Engineer: The target is the C-terminal sensor domain-containing protein of a DeoR-like transcriptional repressor from Eubacteriales, possibly just one domain of it: MSRFHYDKAFFGASAVDASFGASATREIEAAVKRCVYANVEESYLLADHTKFGKKNLIKYNDVSEYQLIFTDEELETEQKNKVIRQGGRFCE

The starting binder is a nanobody: QVQLVESGGGVVQAGGSLRLSCAASGSTFRLIRLAWYRQAPGNVRRLVAAIFGGDGFINYEDSVRGRFTISRDNAENTVSLQMNSLKPEDTAIYYCNVLARDTERGRRSNSWGQGTQVTVSS

Predicted starting complex, target first:
Amino acid sequence: MSRFHYDKAFFGASAVDASFGASATREIEAAVKRCVYANVEESYLLADHTKFGKKNLIKYNDVSEYQLIFTDEELETEQKNKVIRQGGRFCE
Amino acid sequence: QVQLVESGGGVVQAGGSLRLSCAASGSTFRLIRLAWYRQAPGNVRRLVAAIFGGDGFINYEDSVRGRFTISRDNAENTVSLQMNSLKPEDTAIYYCNVLARDTERGRRSNSWGQGTQVTVSS
Repeated sequence: MSRFHYDKAFFGASAVDASFGASATREIEAAVKRCVYANVEESYLLADHTKFGKKNLIKYNDVSEYQLIFTDEELETEQKNKVIRQGGRFCE
Repeated sequence: QVQLVESGGGVVQAGGSLRLSCAASGSTFRLIRLAWYRQAPGNVRRLVAAIFGGDGFINYEDSVRGRFTISRDNAENTVSLQMNSLKPEDTAIYYCNVLARDTERGRRSNSWGQGTQVTVSS
């Protein structure tokens, strides 16, 4: 992946579990996301509250591997705390 | 791949202090995030403290806030955890965790130490 002036990646996710991390249902999706993650300066996760507490088959990142996690205000405090206890950092 | 060397664990009386150290080595790299985790027997590994690169944000687990201080030495690629006012419930294996980027190849890595035992006797 060529690096020009775009050293940041913003990842969507369909499933984010505090312990398991971000996961996908398809191997090719997981492989692409892991590859992009490995080659950027900064990585960010974008996931609304409906994506947390869910696991798909194929893990591709720990929650601690993102510079920041962006979510909505509807994410329950305990779900947020579980992610923080595993090393995730939310945008405040 | 970053190689991690942990030191500073041991046995200490409640109320005492220990300083953990973790040196990161390998090819040329930039440290993105430095952290200490701990795992007590029968429990999952959990974050104790982290320093995020870029803005220097520091996060502490609630039970150690005010007692533990995480710090880094960028010149020596070292992260330390000063642990004061230790309690028996701080007894755990402490793991160093480092996110780094190889400045020549541009790849990110996520590395874990082997762990160092901290035992706090009452």

How does it sit?

Analyst: All structures and binding effects here are computed, not measured. Numbering runs sequentially along each chain, without an antibody scheme.

CDR3 residues L99, R101, R108 and N110 meet the target around Y37 to E41 and at E65. In CDR1, R30 forms a salt bridge with target E41, and R33 hydrogen-bonds to the backbone of target G87. CDR2 residues F52, D55 and F57 gather around target R89. The binder's own Y37 and its other framework residues R45, R46 and L47 lie along target R85 to G87.

Engineer: The first round is F52W, replacing a ring that rests on target R89. Should it be considered a gain-of-binding variant?

Analyst: Yes, it gains predicted binding and becomes the reference, the best design so far, on which the next substitution is made. Tryptophan keeps target R89 and adds Q67, probably because its broader ring covers more surface.

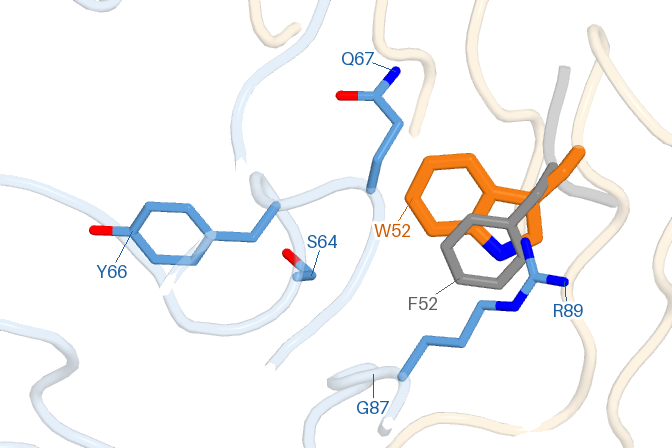
F52W, with the old side chain gray, the new one orange, and target residues including Q67 and R89 blue. Each close-up shows one of several predicted models, with close polar atoms joined by dashes; only those that persist from model to model count as bonds in the text.

Engineer: Binder F57 also leans on target R89. Does F57L lose or gain affinity relative to the reference?

Analyst: It loses predicted affinity, so F57 stays. Leucine still touches R89, but a flat ring may suit arginine's planar, charged end better than a branched aliphatic group does.

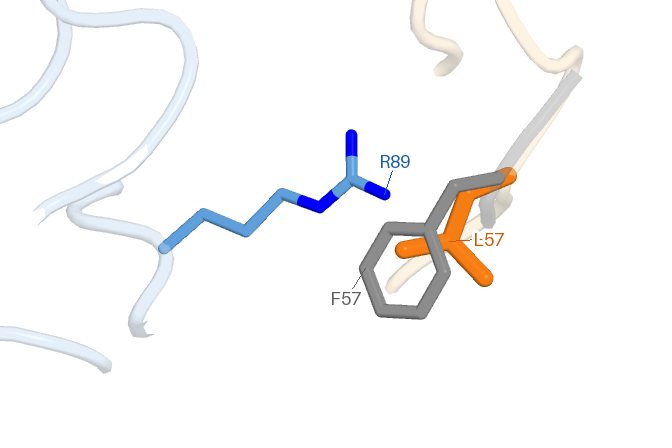
F57L beside target R89.

Engineer: In CDR1, R33 bonds to the backbone of target G87. Does R33N impair binding?

Analyst: Yes, predicted binding is severely impaired, and R33 stays. The variant cannot be placed reliably on the target, so its contacts are unknown. Asparagine may be too short to reach that backbone.

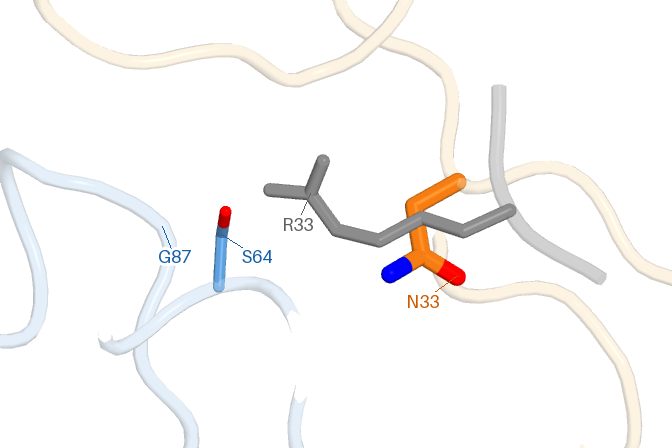
R33N with target S64 and G87.

Engineer: In the reference, CDR3's N110 hydrogen-bonds to target D62 and E65 and rests against E65. True or false: N110V would cost some binding.

Analyst: True, the predicted loss is large, and it is dropped. Valine still touches E65, but its side chain cannot donate hydrogen bonds, which likely matters beside these acids. Binder R108 also gains a bond to target Q67 and loses packing against A38.

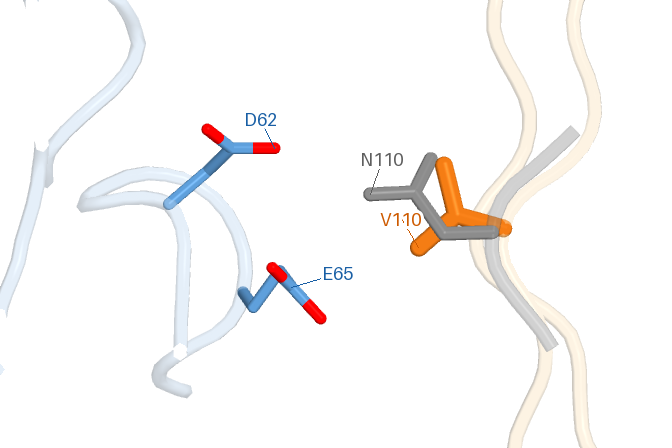
N110V with target D62 and E65.

Engineer: CDR3's R108 lies against target Y37, A38 and V40, bonding to Y37 and the backbones of A38, E41 and E65. Quick check on R108K: gain, loss, or wash?

Analyst: A predicted gain, and the new reference. Lysine keeps the backbone bond with target A38 and packing against Y37 and A38, and now bonds to S43 and the backbones of Y37 and V40. Its compact charged tip may fit those oxygens better, although binder L99 eases away from target E65.

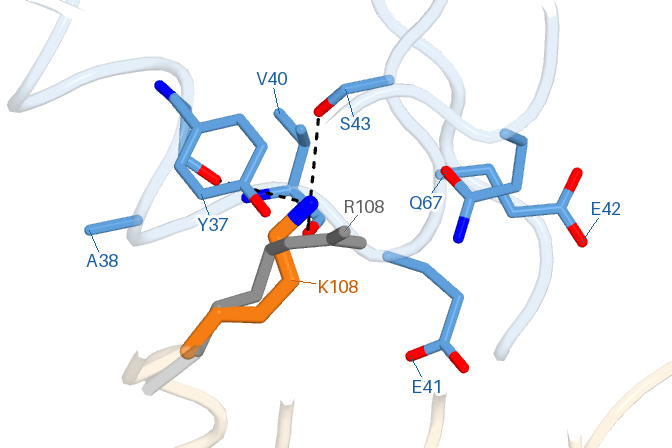
R108K among target residues including Y37, A38, V40 and S43.

Engineer: G106 in CDR3 only grazes target R3, A38 and N39. Does G106D count as a gain-of-binding substitution?

Analyst: No, the modelled effect is neutral, so glycine stays. Aspartate settles against target F4 with no evident benefit.

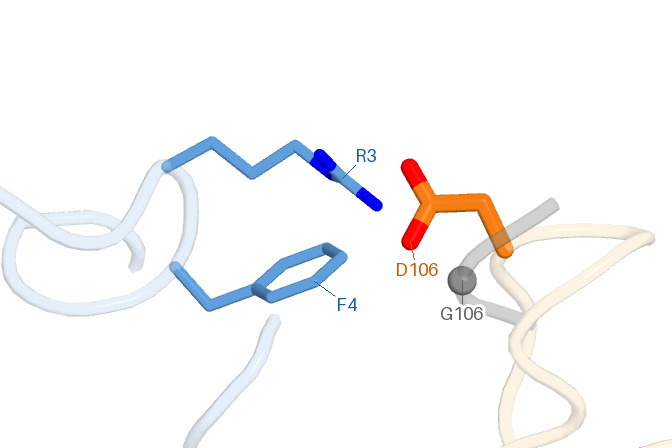
G106D with target R3 and F4.

Engineer: I32 in CDR1 just brushes target Q67. Does I32L lose or gain affinity?

Analyst: Neither, by prediction, and the reference stands. Leucine brushes target E41 instead, while binder R101 trades its backbone bond to target V40 for packing, and binder K108 also meets V40. Position 32 seems peripheral.

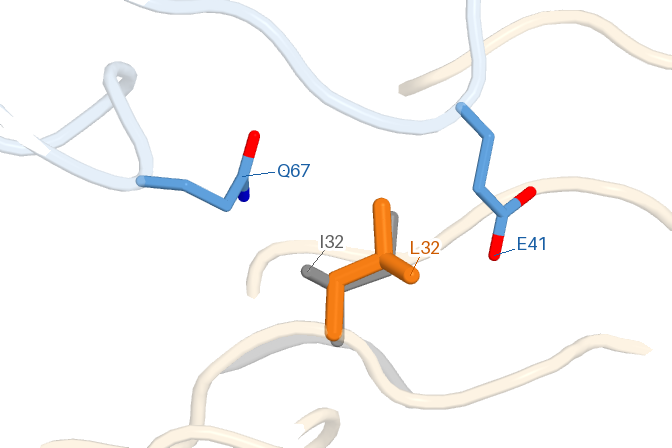
I32L with target E41 and Q67.

Engineer: Binder W52 now covers target Y66, Q67 and R89. Does W52R impair binding?

Analyst: Yes, computed binding is impaired, so tryptophan stays. Arginine puts a positive charge beside target R89. Binder D55 and F57 lose their hold on R89, and binder R33 loses its bond to target G87. Repulsion and lost ring packing probably outweigh new CDR3 contacts with target E41 and E65.

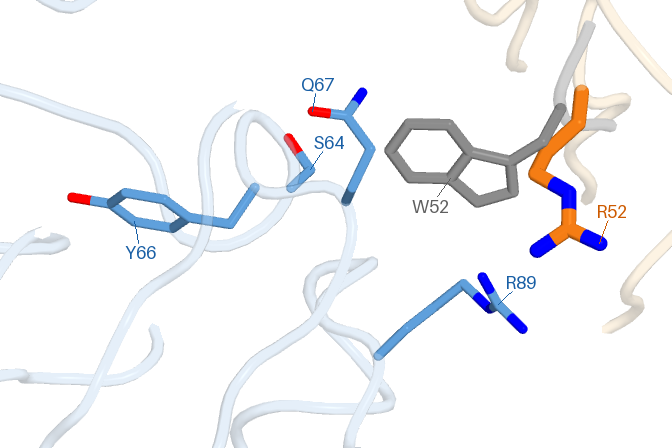
W52R with target S64, Y66, Q67 and R89.

Engineer: CDR3's L99 now hardly reaches target Y37 and E65. True or false: L99I would cost some binding.

Analyst: False; it gains predicted binding and becomes the reference. Isoleucine packs against target E65, perhaps because branching nearer the backbone places its bulk better. Binder R101 and K108 gain packing with target V40, though R101 loses its bond there and binder N110 stops packing against target E65.

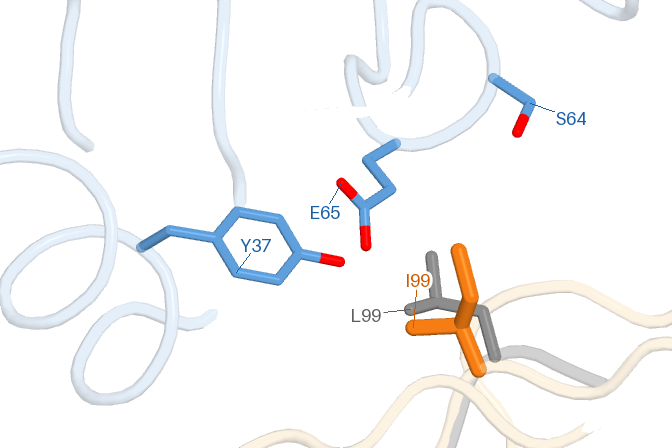
L99I with target Y37, S64 and E65.

Engineer: R105 in CDR3 has no lasting contact with the target. R105S: gain, loss, or wash?

Analyst: A predicted wash, so it is not kept. Serine finds no steady partner either, suggesting this position faces solvent.

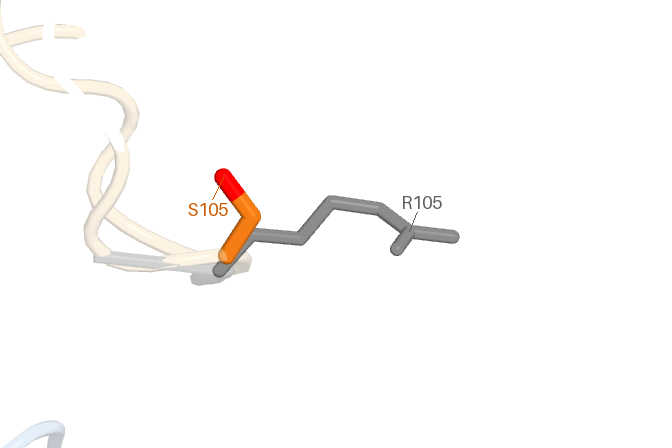
R105S, with no target residue near enough to draw.

Engineer: Binder R33 still holds the backbone of target G87. Should R33T be considered a gain?

Analyst: No, it loses predicted binding and is dropped. Threonine only skims target Q67. Binder W52 shifts from target Y66 and Q67 to G87, and binder Y37 loses packing with target Q86, although binder N110 regains it with target E65. As with asparagine, short reach is a plausible cause.

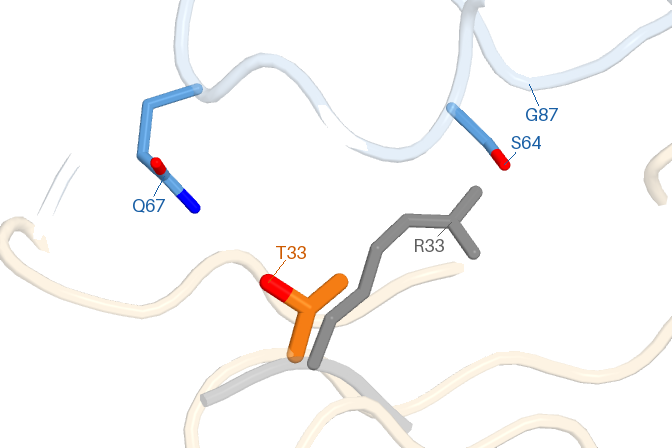
R33T with target S64, Q67 and G87.

Engineer: Does R105N, at that unengaged CDR3 position, lose or gain affinity?

Analyst: Neither is predicted, and arginine stays. Asparagine likewise forms no stable contact with the target.

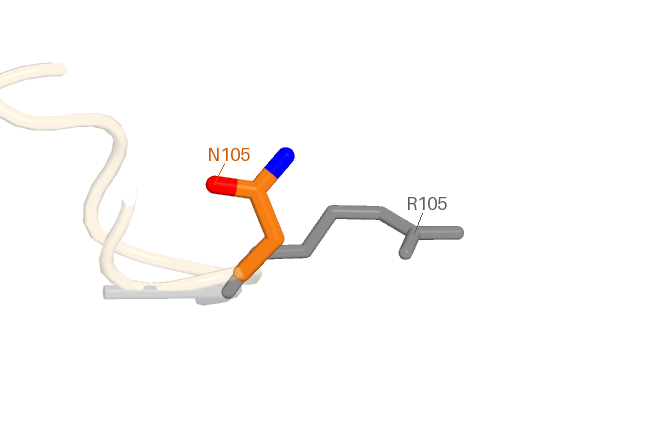
R105N, with no target residue close enough to show.

Engineer: Binder N110 currently hydrogen-bonds to target E65. Does N110S impair binding?

Analyst: Yes, modelled binding is impaired, so N110 stays. Serine is polar but scarcely reaches E65. Together with valine, this suggests the position needs both a hydrogen-bond donor and enough length to deliver it.

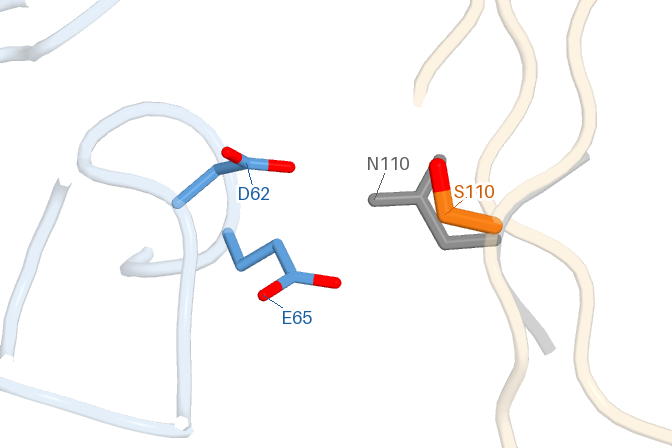
N110S with target D62 and E65.

Engineer: R107 in CDR3 lightly touches target A38 and N39. True or false: R107F would cost some binding.

Analyst: False; predicted binding is retained at about the same level, and the reference stands. The ring rests on target A38, and binder N110 packs against target E65, but these added contacts bring no clear advantage.

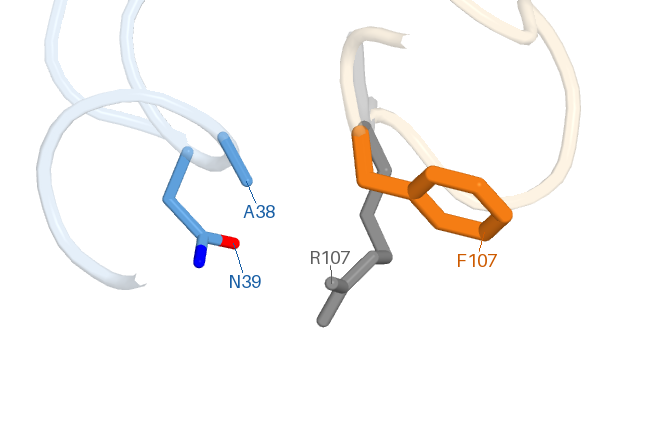
R107F with target A38 and N39.

Engineer: Binder F57 lies against target R89. Quick check on F57Y: gain, loss, or wash?

Analyst: A wash in the predictions, so F57 stays. Tyrosine keeps the ring against R89, and its hydroxyl appears to add little.

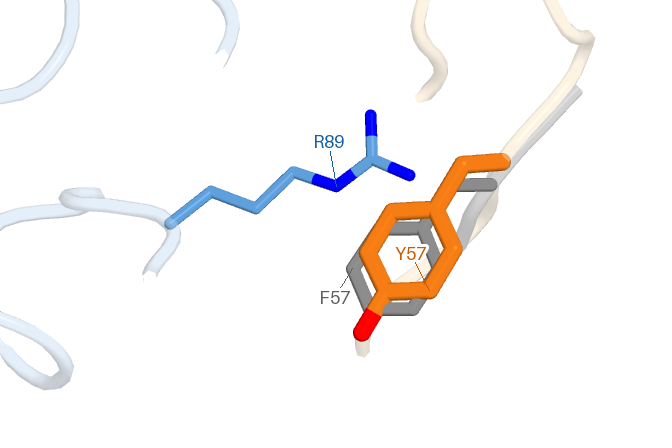
F57Y beside target R89.

Engineer: Binder R105 still lacks a steady target partner. Is R105H a gain-of-binding variant?

Analyst: No, it is computed to be neutral and is not kept. Histidine makes no lasting contact either, so neither charge nor shape seems to matter much here.

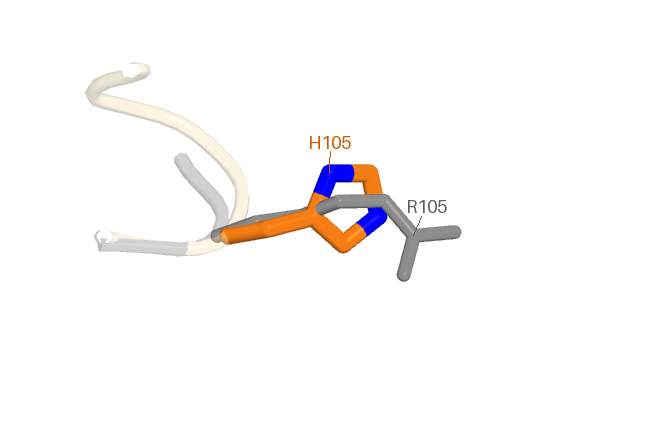
R105H, with no target residue within drawing range.

Engineer: F57H changes the binder ring that rests on target R89. Does it lose or gain affinity?

Analyst: Neither is expected, and the reference is unchanged. Histidine keeps the packing and adds a hydrogen bond to R89 without clear benefit. Phenylalanine, tyrosine and histidine fare alike while leucine falls behind, which points to the flat ring as the useful feature.

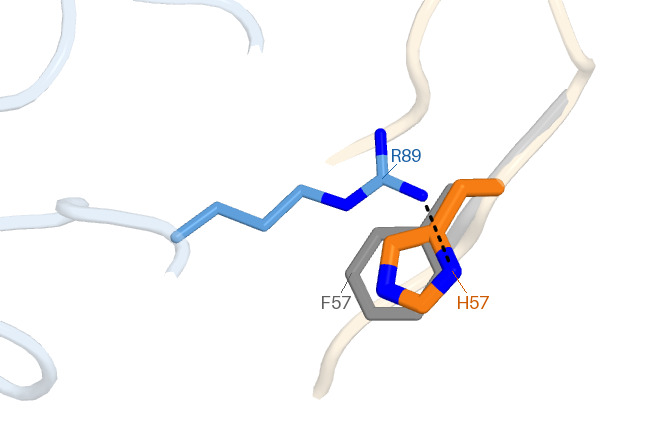
F57H beside target R89.

Engineer: Binder I99 sits against target E65. Does I99R impair binding?

Analyst: Yes, predicted binding falls sharply, so isoleucine stays. Arginine forms a salt bridge with target D62, bonds to S64 and packs against S64 and E65. Meanwhile binder R101 loses its bond to the target's N39 backbone and its packing with V40 and E41, gaining a bond to the V40 backbone. The longer side chain may disturb the loop, but the contacts alone do not explain so large a loss.

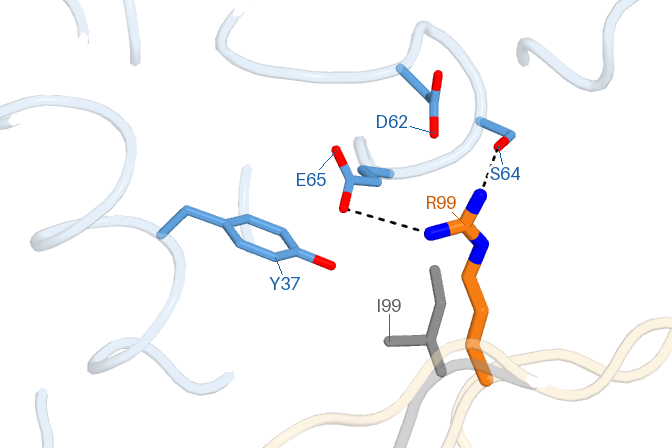
I99R with target Y37, D62, S64 and E65.

Engineer: Binder G106 grazes target A38 and N39. True or false: G106D would cost some binding now that the reference carries I99.

Analyst: False; predicted binding is about the same in this round too, and glycine stays. Aspartate only grazes the same pair. Binder R101 swaps packing with target V40 and E41 for a bond to the V40 backbone, and binder N110 packs against target E65.

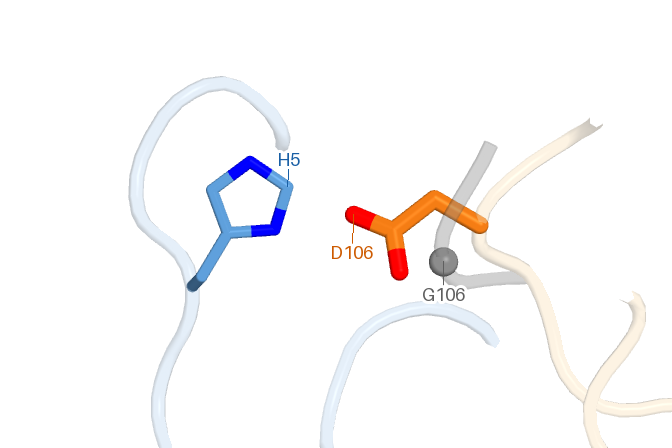
G106D with target H5.

Engineer: Which design is best overall?

Analyst: The one carrying F52W, R108K and L99I: QVQLVESGGGVVQAGGSLRLSCAASGSTFRLIRLAWYRQAPGNVRRLVAAIWGGDGFINYEDSVRGRFTISRDNAENTVSLQMNSLKPEDTAIYYCNVIARDTERGRKSNSWGQGTQVTVSS

It is predicted to bind far better than the start, and its interface is modelled with confidence.

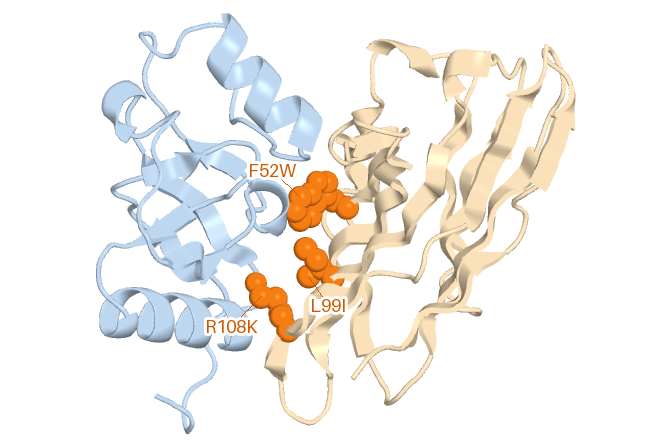
The final complex, with the target pale blue, the binder pale orange, and the side chains changed by F52W, R108K and L99I as orange spheres.

Engineer: What does this target want from a binder?

Analyst: The predictions favor aromatic rings around target R89: tryptophan at binder position 52, also covering target Y66 and Q67, and phenylalanine, tyrosine or histidine at 57. In CDR3 they favor lysine at 108 for target S43 and nearby backbone oxygens, with isoleucine at 99 packing against target E65 and asparagine at 110 bonding to it. At 33 they favor arginine's long reach to the backbone of target G87.

The salt bridges from binder R30, D55 and R101 persist, as does the framework's contact with target R85 to G87, though no substitution tests them directly. Binder positions 32 and 105 to 107 tolerate the changes tried without improving.

The predictions argue against shortening 33, putting valine or serine at 110, removing the ring at 57, and placing arginine at 52 or 99, even where it offers a new salt bridge.